A helical minibinder against an AcrR-family regulator

A surface that mixes methionines and aromatic rings with charged and polar groups sets a binder two tasks: it must cover the nonpolar patches closely, and it must leave the polar groups either paired or in water. Here that surface is formed by helices and loops of an AcrR-family DNA-binding transcriptional regulator from Bacillaceae. All structures and binding effects described are model predictions, and experiments might show something different.

Target sequence: MTKTKDKIIQKSIEFISKYGYANFSIGNIAKELHISKGVVNYHFPQKELLLKTIITQFYEKAATYMGEHMELNTDAKRTLESYIESNLRFVSENKTETLALTEIVLNARNEDGKLIFMDEDKAVFKPLIEMFKYGQDVDKSFRKFSPEIMARAVRSVIDNFSSVIAKGEINDVDSVINDIKAIFDKATERSN

Starting binder sequence: MEELKKEFEELVEILEKSDNKTARKIAKKAKKREKENPGNPTALIVLLFVLYFALPVIKILLK

The binder has 63 residues and meets the target mainly through its third helix. Each round applies one or more mutations to the running best, which at first is the starting design.

Round 1 tries Lys29→Leu + Val46→Lys + Tyr52→Glu + Val57→Lys, which makes the predicted interaction far weaker than that of the running best. Lys29 has no steady contact, but Val46 rests on the target's Met70 and Leu72, Tyr52 on its Ala123, Lys126 and Pro127, and Val57 on its Thr56. The variant cannot be placed reliably on the target. Burying three new charges is a plausible cause, though no single mutation can be blamed.

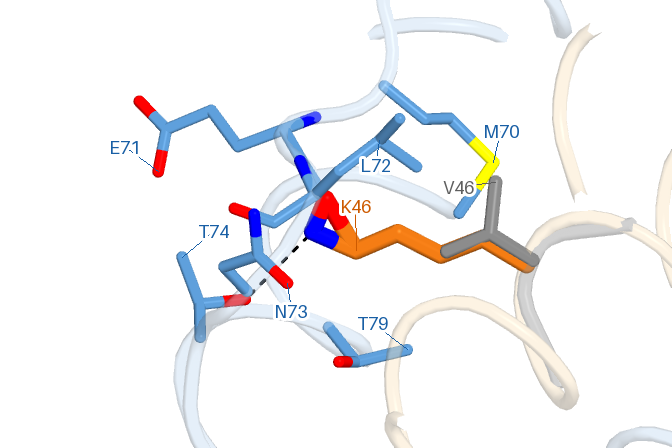
Val46→Lys beside target Met70 and Leu72, with the old side chain in gray, the new one in orange and target residues in blue. Only one of the repeated predictions is pictured each time, with dashes for its possible hydrogen bonds; the description keeps to bonds found in a majority of the models.

In round 2, Phe49→Met + Tyr52→Trp gives a design predicted to bind about as well, and the starting design stays. Methionine keeps the phenylalanine's contacts in a largely nonpolar pocket of target Met70, Tyr83, Pro127, Leu128 and Met131, and adds Thr79. Tryptophan covers target Ala123 and Pro127 but leaves Lys126. Much the same nonpolar surface appears to remain buried.

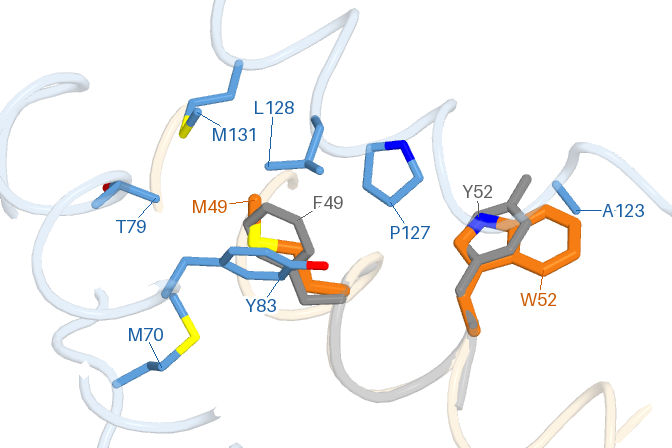
Phe49→Met + Tyr52→Trp with target Met70, Tyr83, Ala123, Pro127 and Met131.

Tyr52→Met, in round 3, probably leaves the modelled binding just as tight, and is not adopted. Methionine also lies against target Ala123 and Pro127 while giving up Lys126, which suggests that neither an aromatic ring nor the lysine contact is essential here.

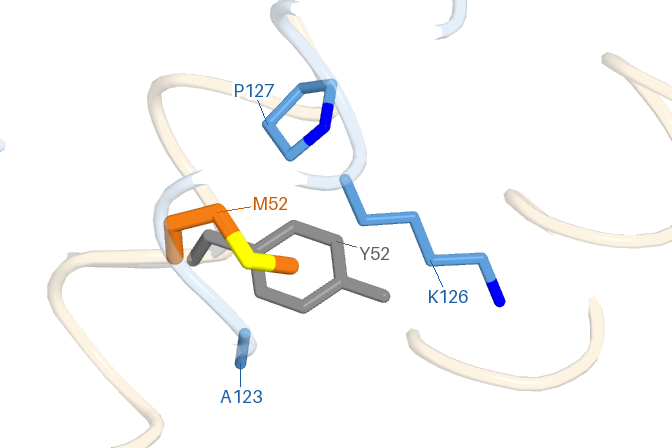
Tyr52→Met beside target Ala123, Lys126 and Pro127.

In round 4, the computed affinity of the Phe53→Ile variant improves over the running best. In the middle of the third helix, phenylalanine touches target Ala62, Ala63 and Met66; isoleucine retains these and also reaches Tyr59. A compact, branched side chain may fit this face of the target helix better than a flat ring. Ile53 is carried forward.

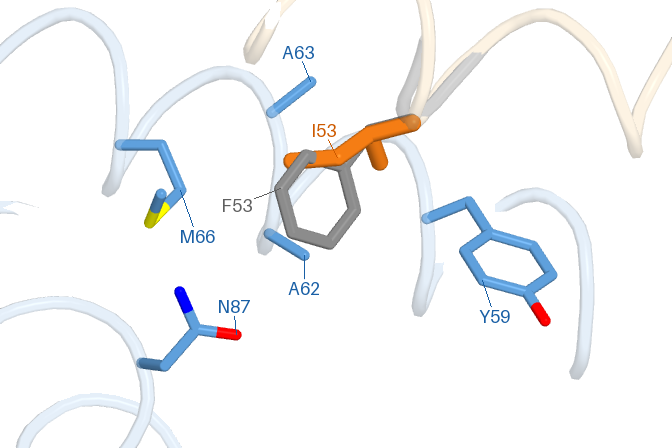
Phe53→Ile among target Tyr59, Ala62, Ala63 and Met66.

Round 5 assesses Ile26→Asp + Arg33→Tyr, both in the second helix, and the predicted effect is detrimental. Aspartate loses the isoleucine's contact with target Ala63. Tyrosine leans on target Leu72 but forfeits the arginine's hydrogen bond to the Gly67 backbone. The binder also shifts, losing hydrogen bonds to target Glu60 and Asn73. Either mutation could be responsible, and both are discarded.

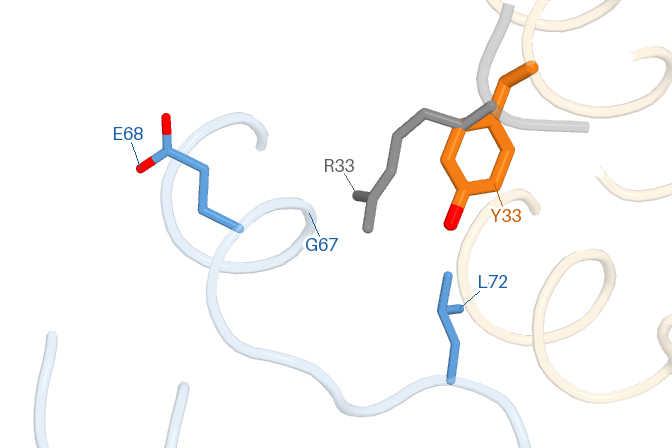
Arg33→Tyr near target Gly67, Glu68 and Leu72.

Tyr52→Ala, in round 6, is expected to weaken binding. Of the tyrosine's target partners, alanine keeps Ala123 and loses Lys126 and Pro127; the hydrogen bond from binder Thr22 to target Glu60 also disappears. Since methionine manages without Lys126, uncovering Pro127 is the likelier local cost. Tyrosine stays.

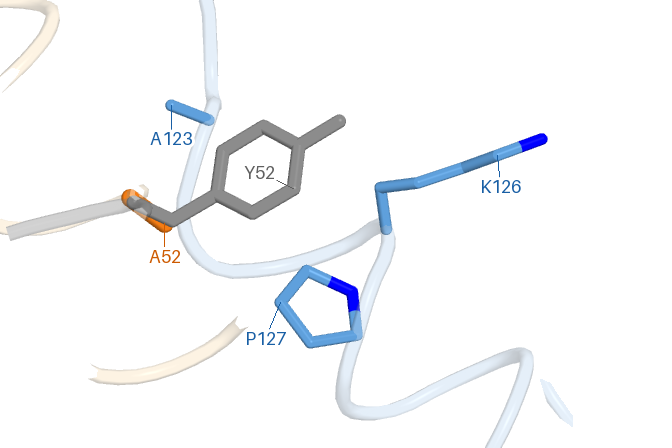
Tyr52→Ala beside target Ala123, Lys126 and Pro127.

Relative to the running best, Lys63→Leu in round 7 makes the predicted interaction neither stronger nor weaker. The binder's terminal lysine only grazes target Lys52, whereas leucine settles against target Ile116 and Phe117. Meanwhile binder Val57 loses touch with target Tyr59. The changes may offset each other, or a contact at the chain end may be worth little. The mutation is not kept.

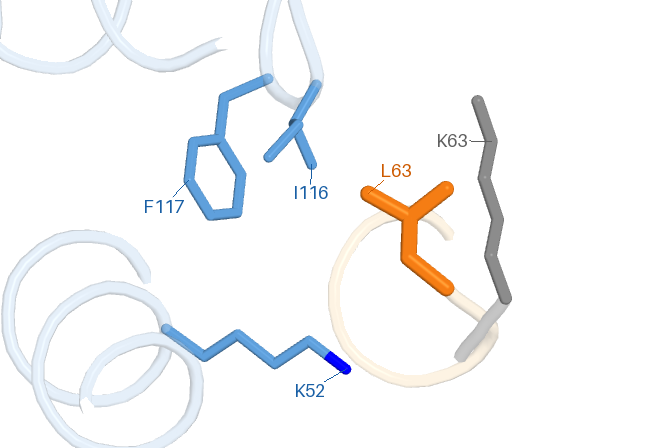
Lys63→Leu with target Lys52, Ile116 and Phe117.

In round 8, Asn37→Tyr + Val50→Met + Tyr52→Leu + Ile60→Met gives a design predicted to bind worse. Tyr37 exchanges a loop hydrogen bond to target Asn73 for packing against that residue and Leu72. Met50 keeps target Ala63 but loses Met66, and Leu52 holds only target Pro127. Met60 adds target Ile55 to the existing Phe117 contact. The losses plausibly outweigh the gains, though their shares cannot be separated, and the set is dropped.

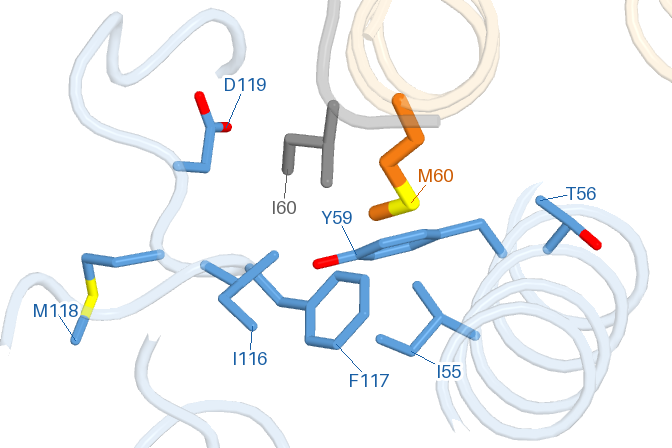
Ile60→Met near target Ile55, Thr56, Tyr59 and Phe117.

Arg33→Asp + Phe49→Leu, in round 9, probably leaves the modelled complex about as tight, so the running best stands. Aspartate loses the hydrogen bond to target Gly67 and touches Leu72. Leucine keeps target Tyr83, Pro127 and Leu128 but not Met70 or Met131. Compensation may come from target Leu72, which gains a backbone hydrogen bond with binder Ala43 and a contact with binder Leu47.

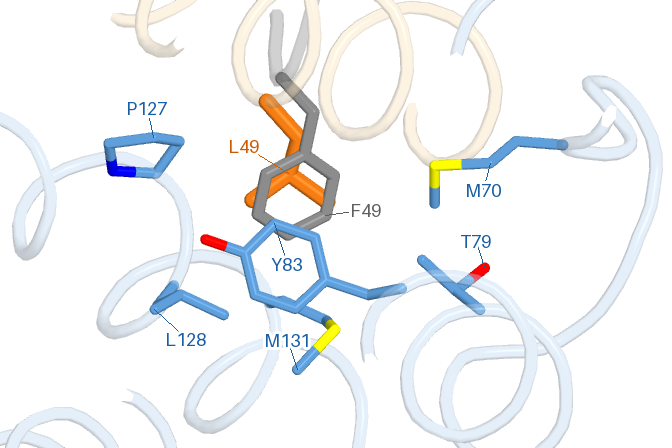
Phe49→Leu among target Met70, Tyr83, Pro127, Leu128 and Met131.

In round 10, the computed affinity of the Phe49→Trp variant declines relative to the running best. Tryptophan retains every pocket contact and adds target Thr79, but binder Ile45 parts from target Tyr134, and binder Tyr52 from target Lys126. Methionine reaches the same pocket residues without evident penalty, so the bulk of the indole may be disturbing the surrounding fit. Phenylalanine is retained.

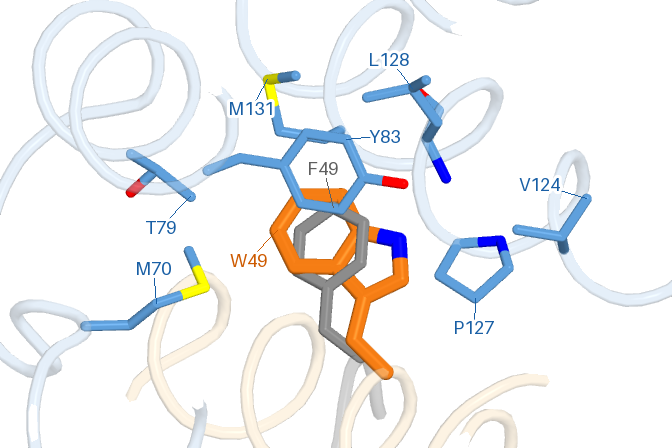
Phe49→Trp among target Met70, Thr79, Tyr83, Pro127 and Met131.

Round 11 assesses Pro56→Lys, and the predicted effect is strongly beneficial. Proline scarcely reaches target Asp119, whereas lysine forms a salt bridge with it and lies against target Tyr59. Lysine suits such a site because it carries its charge at the end of a hydrocarbon chain. Removing proline also restores a backbone amide hydrogen, which may steady the third helix and help explain a new backbone hydrogen bond from binder Lys63 to target Lys52. Lys56 joins Ile53 in the running best.

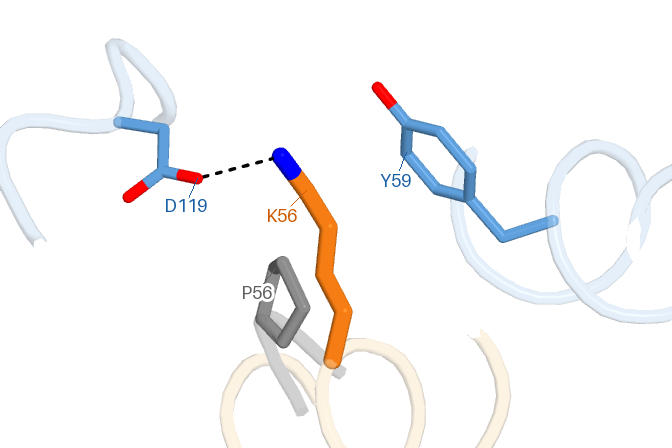
Pro56→Lys with target Tyr59 and Asp119.

Ile60→Ala, in round 12, is expected to weaken binding. Near the end of the third helix, isoleucine sits among target Ile55, Thr56, Tyr59 and Phe117, where alanine makes only glancing contact. The backbone hydrogen bond from binder Lys63 to target Lys52 is lost too. A methyl group seems too small to fill this space, and isoleucine stays.

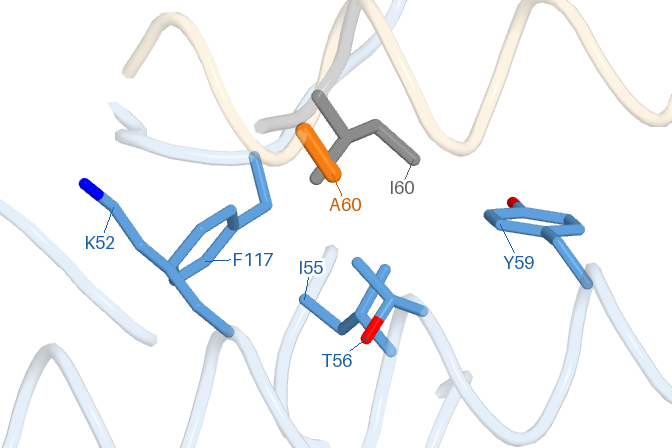
Ile60→Ala among target Lys52, Ile55, Thr56, Tyr59 and Phe117.

Compared with the running best, Ile45→Val in round 13 makes the predicted interaction weaker. Early in the third helix, isoleucine spans target Met131 and Tyr134. Valine, one carbon smaller, reaches only Met131, and binder Phe49 loses its own contact with that methionine. The extra carbon apparently completes the packing, and Ile45 is retained.

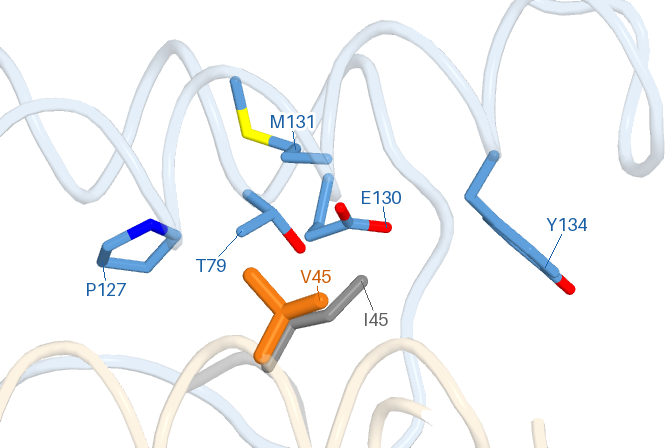
Ile45→Val near target Met131 and Tyr134.

In round 14, Leu4→Val + Pro41→Ala + Phe49→Ala + Leu61→Met gives a design predicted to bind far worse. Val4 and Ala41 preserve the contacts with target Glu130 and Tyr134, respectively, and Met61 adds target Lys52 to Thr56. Ala49, however, keeps only target Pro127, abandoning Met66, Met70, Tyr83, Leu128 and Met131. The emptied pocket is the likeliest cause, although that mutation is not tested alone. None of the four is kept from this round.

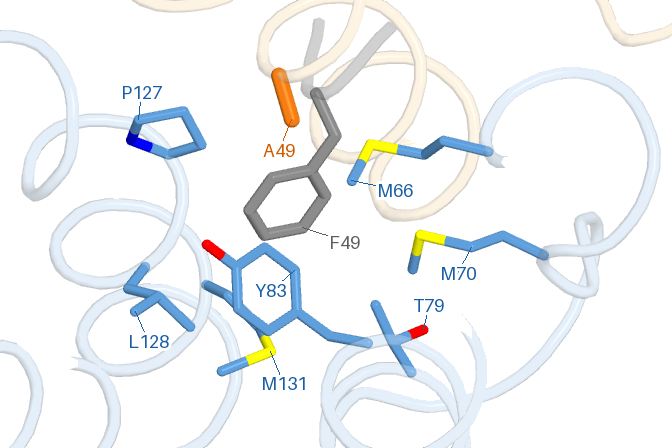
Phe49→Ala among target Met66, Met70, Tyr83, Pro127, Leu128 and Met131.

Asn40→Ser + Pro41→Ala, in round 15, probably leaves the modelled binder holding the target more tightly. At the entrance to the third helix, serine hydrogen-bonds to target Asn73 as asparagine does, and alanine takes over the proline's contact with target Tyr134. Binder Leu47 gains target Leu72, while binder Asn37 loses its hydrogen bond to target Asn73. These contacts do not clearly explain the gain. The pair is carried forward.

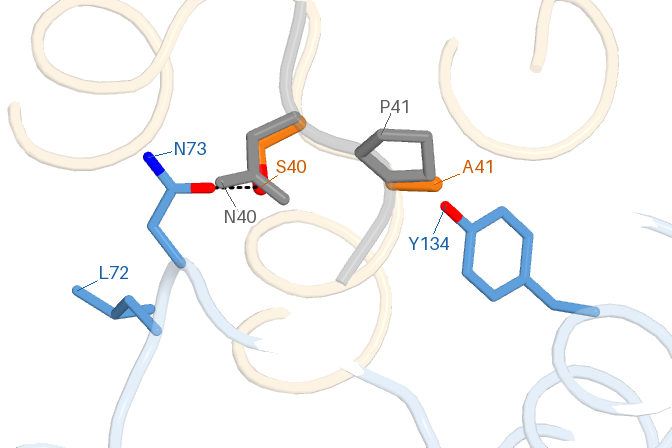
Asn40→Ser + Pro41→Ala with target Leu72, Asn73 and Tyr134.

In round 16, the computed affinity of the Phe49→Ile + Val57→Ala + Leu61→Met + Lys63→Met variant improves over the running best. Ile49 touches less of the pocket but keeps target Met70, Tyr83 and Pro127. Ala57 gives up target Glu60 and gains a backbone hydrogen bond to Thr56. Met61 extends from target Thr56 to Lys52 and Thr53. Met63, replacing a lysine with no steady partner, lies on target Ile116 and Phe117 and makes a backbone hydrogen bond to Lys52. Closer seating of the binder's C-terminal end may account for the gain, but the credit belongs to the set, and all four are kept.

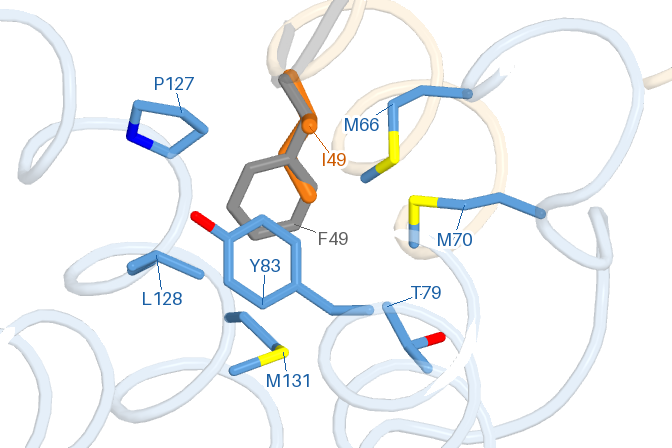
Phe49→Ile among target Met66, Met70, Tyr83 and Pro127.

Round 17 assesses Arg33→Glu + Ile49→Val, and the predicted effect is inconsequential. Glutamate stays against target Leu72 without the arginine's hydrogen bond to Gly67, and valine preserves the contacts with target Met70, Tyr83 and Pro127. A small branched residue thus appears adequate in this setting. The running best is unchanged.

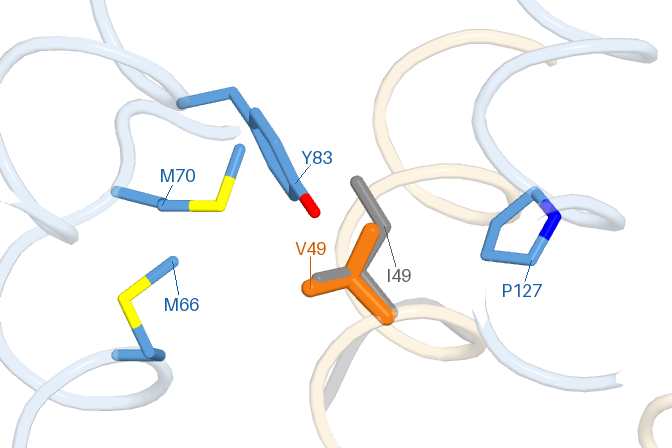
Ile49→Val with target Met66, Met70, Tyr83 and Pro127.

Tyr52→Gln, in round 18, is expected to leave binding much as it is, and is not adopted. Glutamine covers target Ala123 and Pro127 just as tyrosine does, presumably using its methylene groups while the amide remains accessible to water.

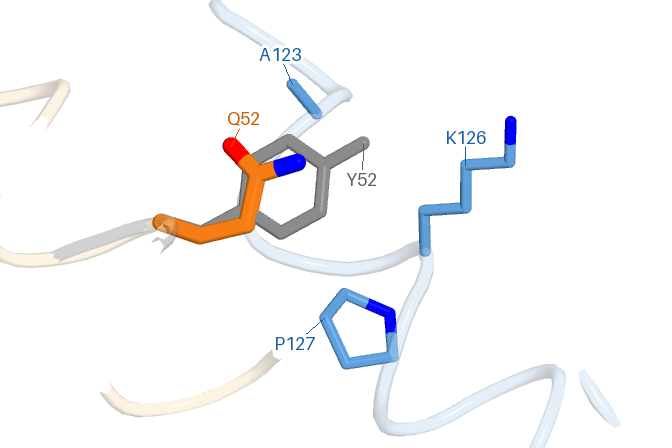
Tyr52→Gln beside target Ala123, Lys126 and Pro127.

The best design overall is that of round 16, carrying Asn40→Ser + Pro41→Ala + Phe49→Ile + Phe53→Ile + Pro56→Lys + Val57→Ala + Leu61→Met + Lys63→Met. Its interface is modelled with confidence, and it is predicted to bind far better than the starting design.

Final binder sequence: MEELKKEFEELVEILEKSDNKTARKIAKKAKKREKENPGSATALIVLLIVLYIALKAIKIMLM

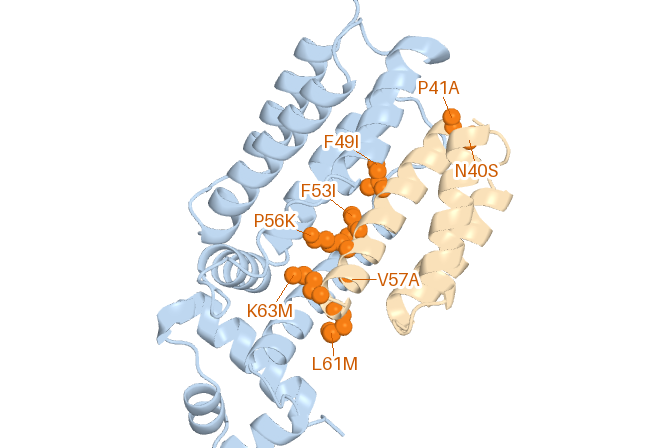
The whole final complex, with the target in pale blue, the binder in pale orange and side chains that differ from the start as orange spheres.

Against this target, the predictions favor a helix with a closely fitted nonpolar face. Binder position 45 does better with isoleucine than valine, position 53 with isoleucine than phenylalanine, and position 60 with isoleucine than alanine. Position 49 suits a medium-sized hydrophobic residue: phenylalanine, methionine, leucine, isoleucine and valine all occur in designs that hold their ground. Position 52 accepts varied chemistry, apparently provided that it spans target Ala123 and Pro127.

Around this core, the predictions favor polar groups with specific partners. Lysine at binder position 56, facing target Asp119 and Tyr59, gives the largest modelled gain, and the best design also pairs its Lys59 with target Asp121 and its Glu7 with target Lys126. Binder Ser40 and Ala41 are favored as a pair, and Ala57, Met61 and Met63 as a group with Ile49. The predictions argue against proline at 56, tryptophan at 49 and alanine at 52 or 60. On the less direct evidence of combined mutations, they also discourage emptying the pocket at 49 and placing several new charges on the packing face.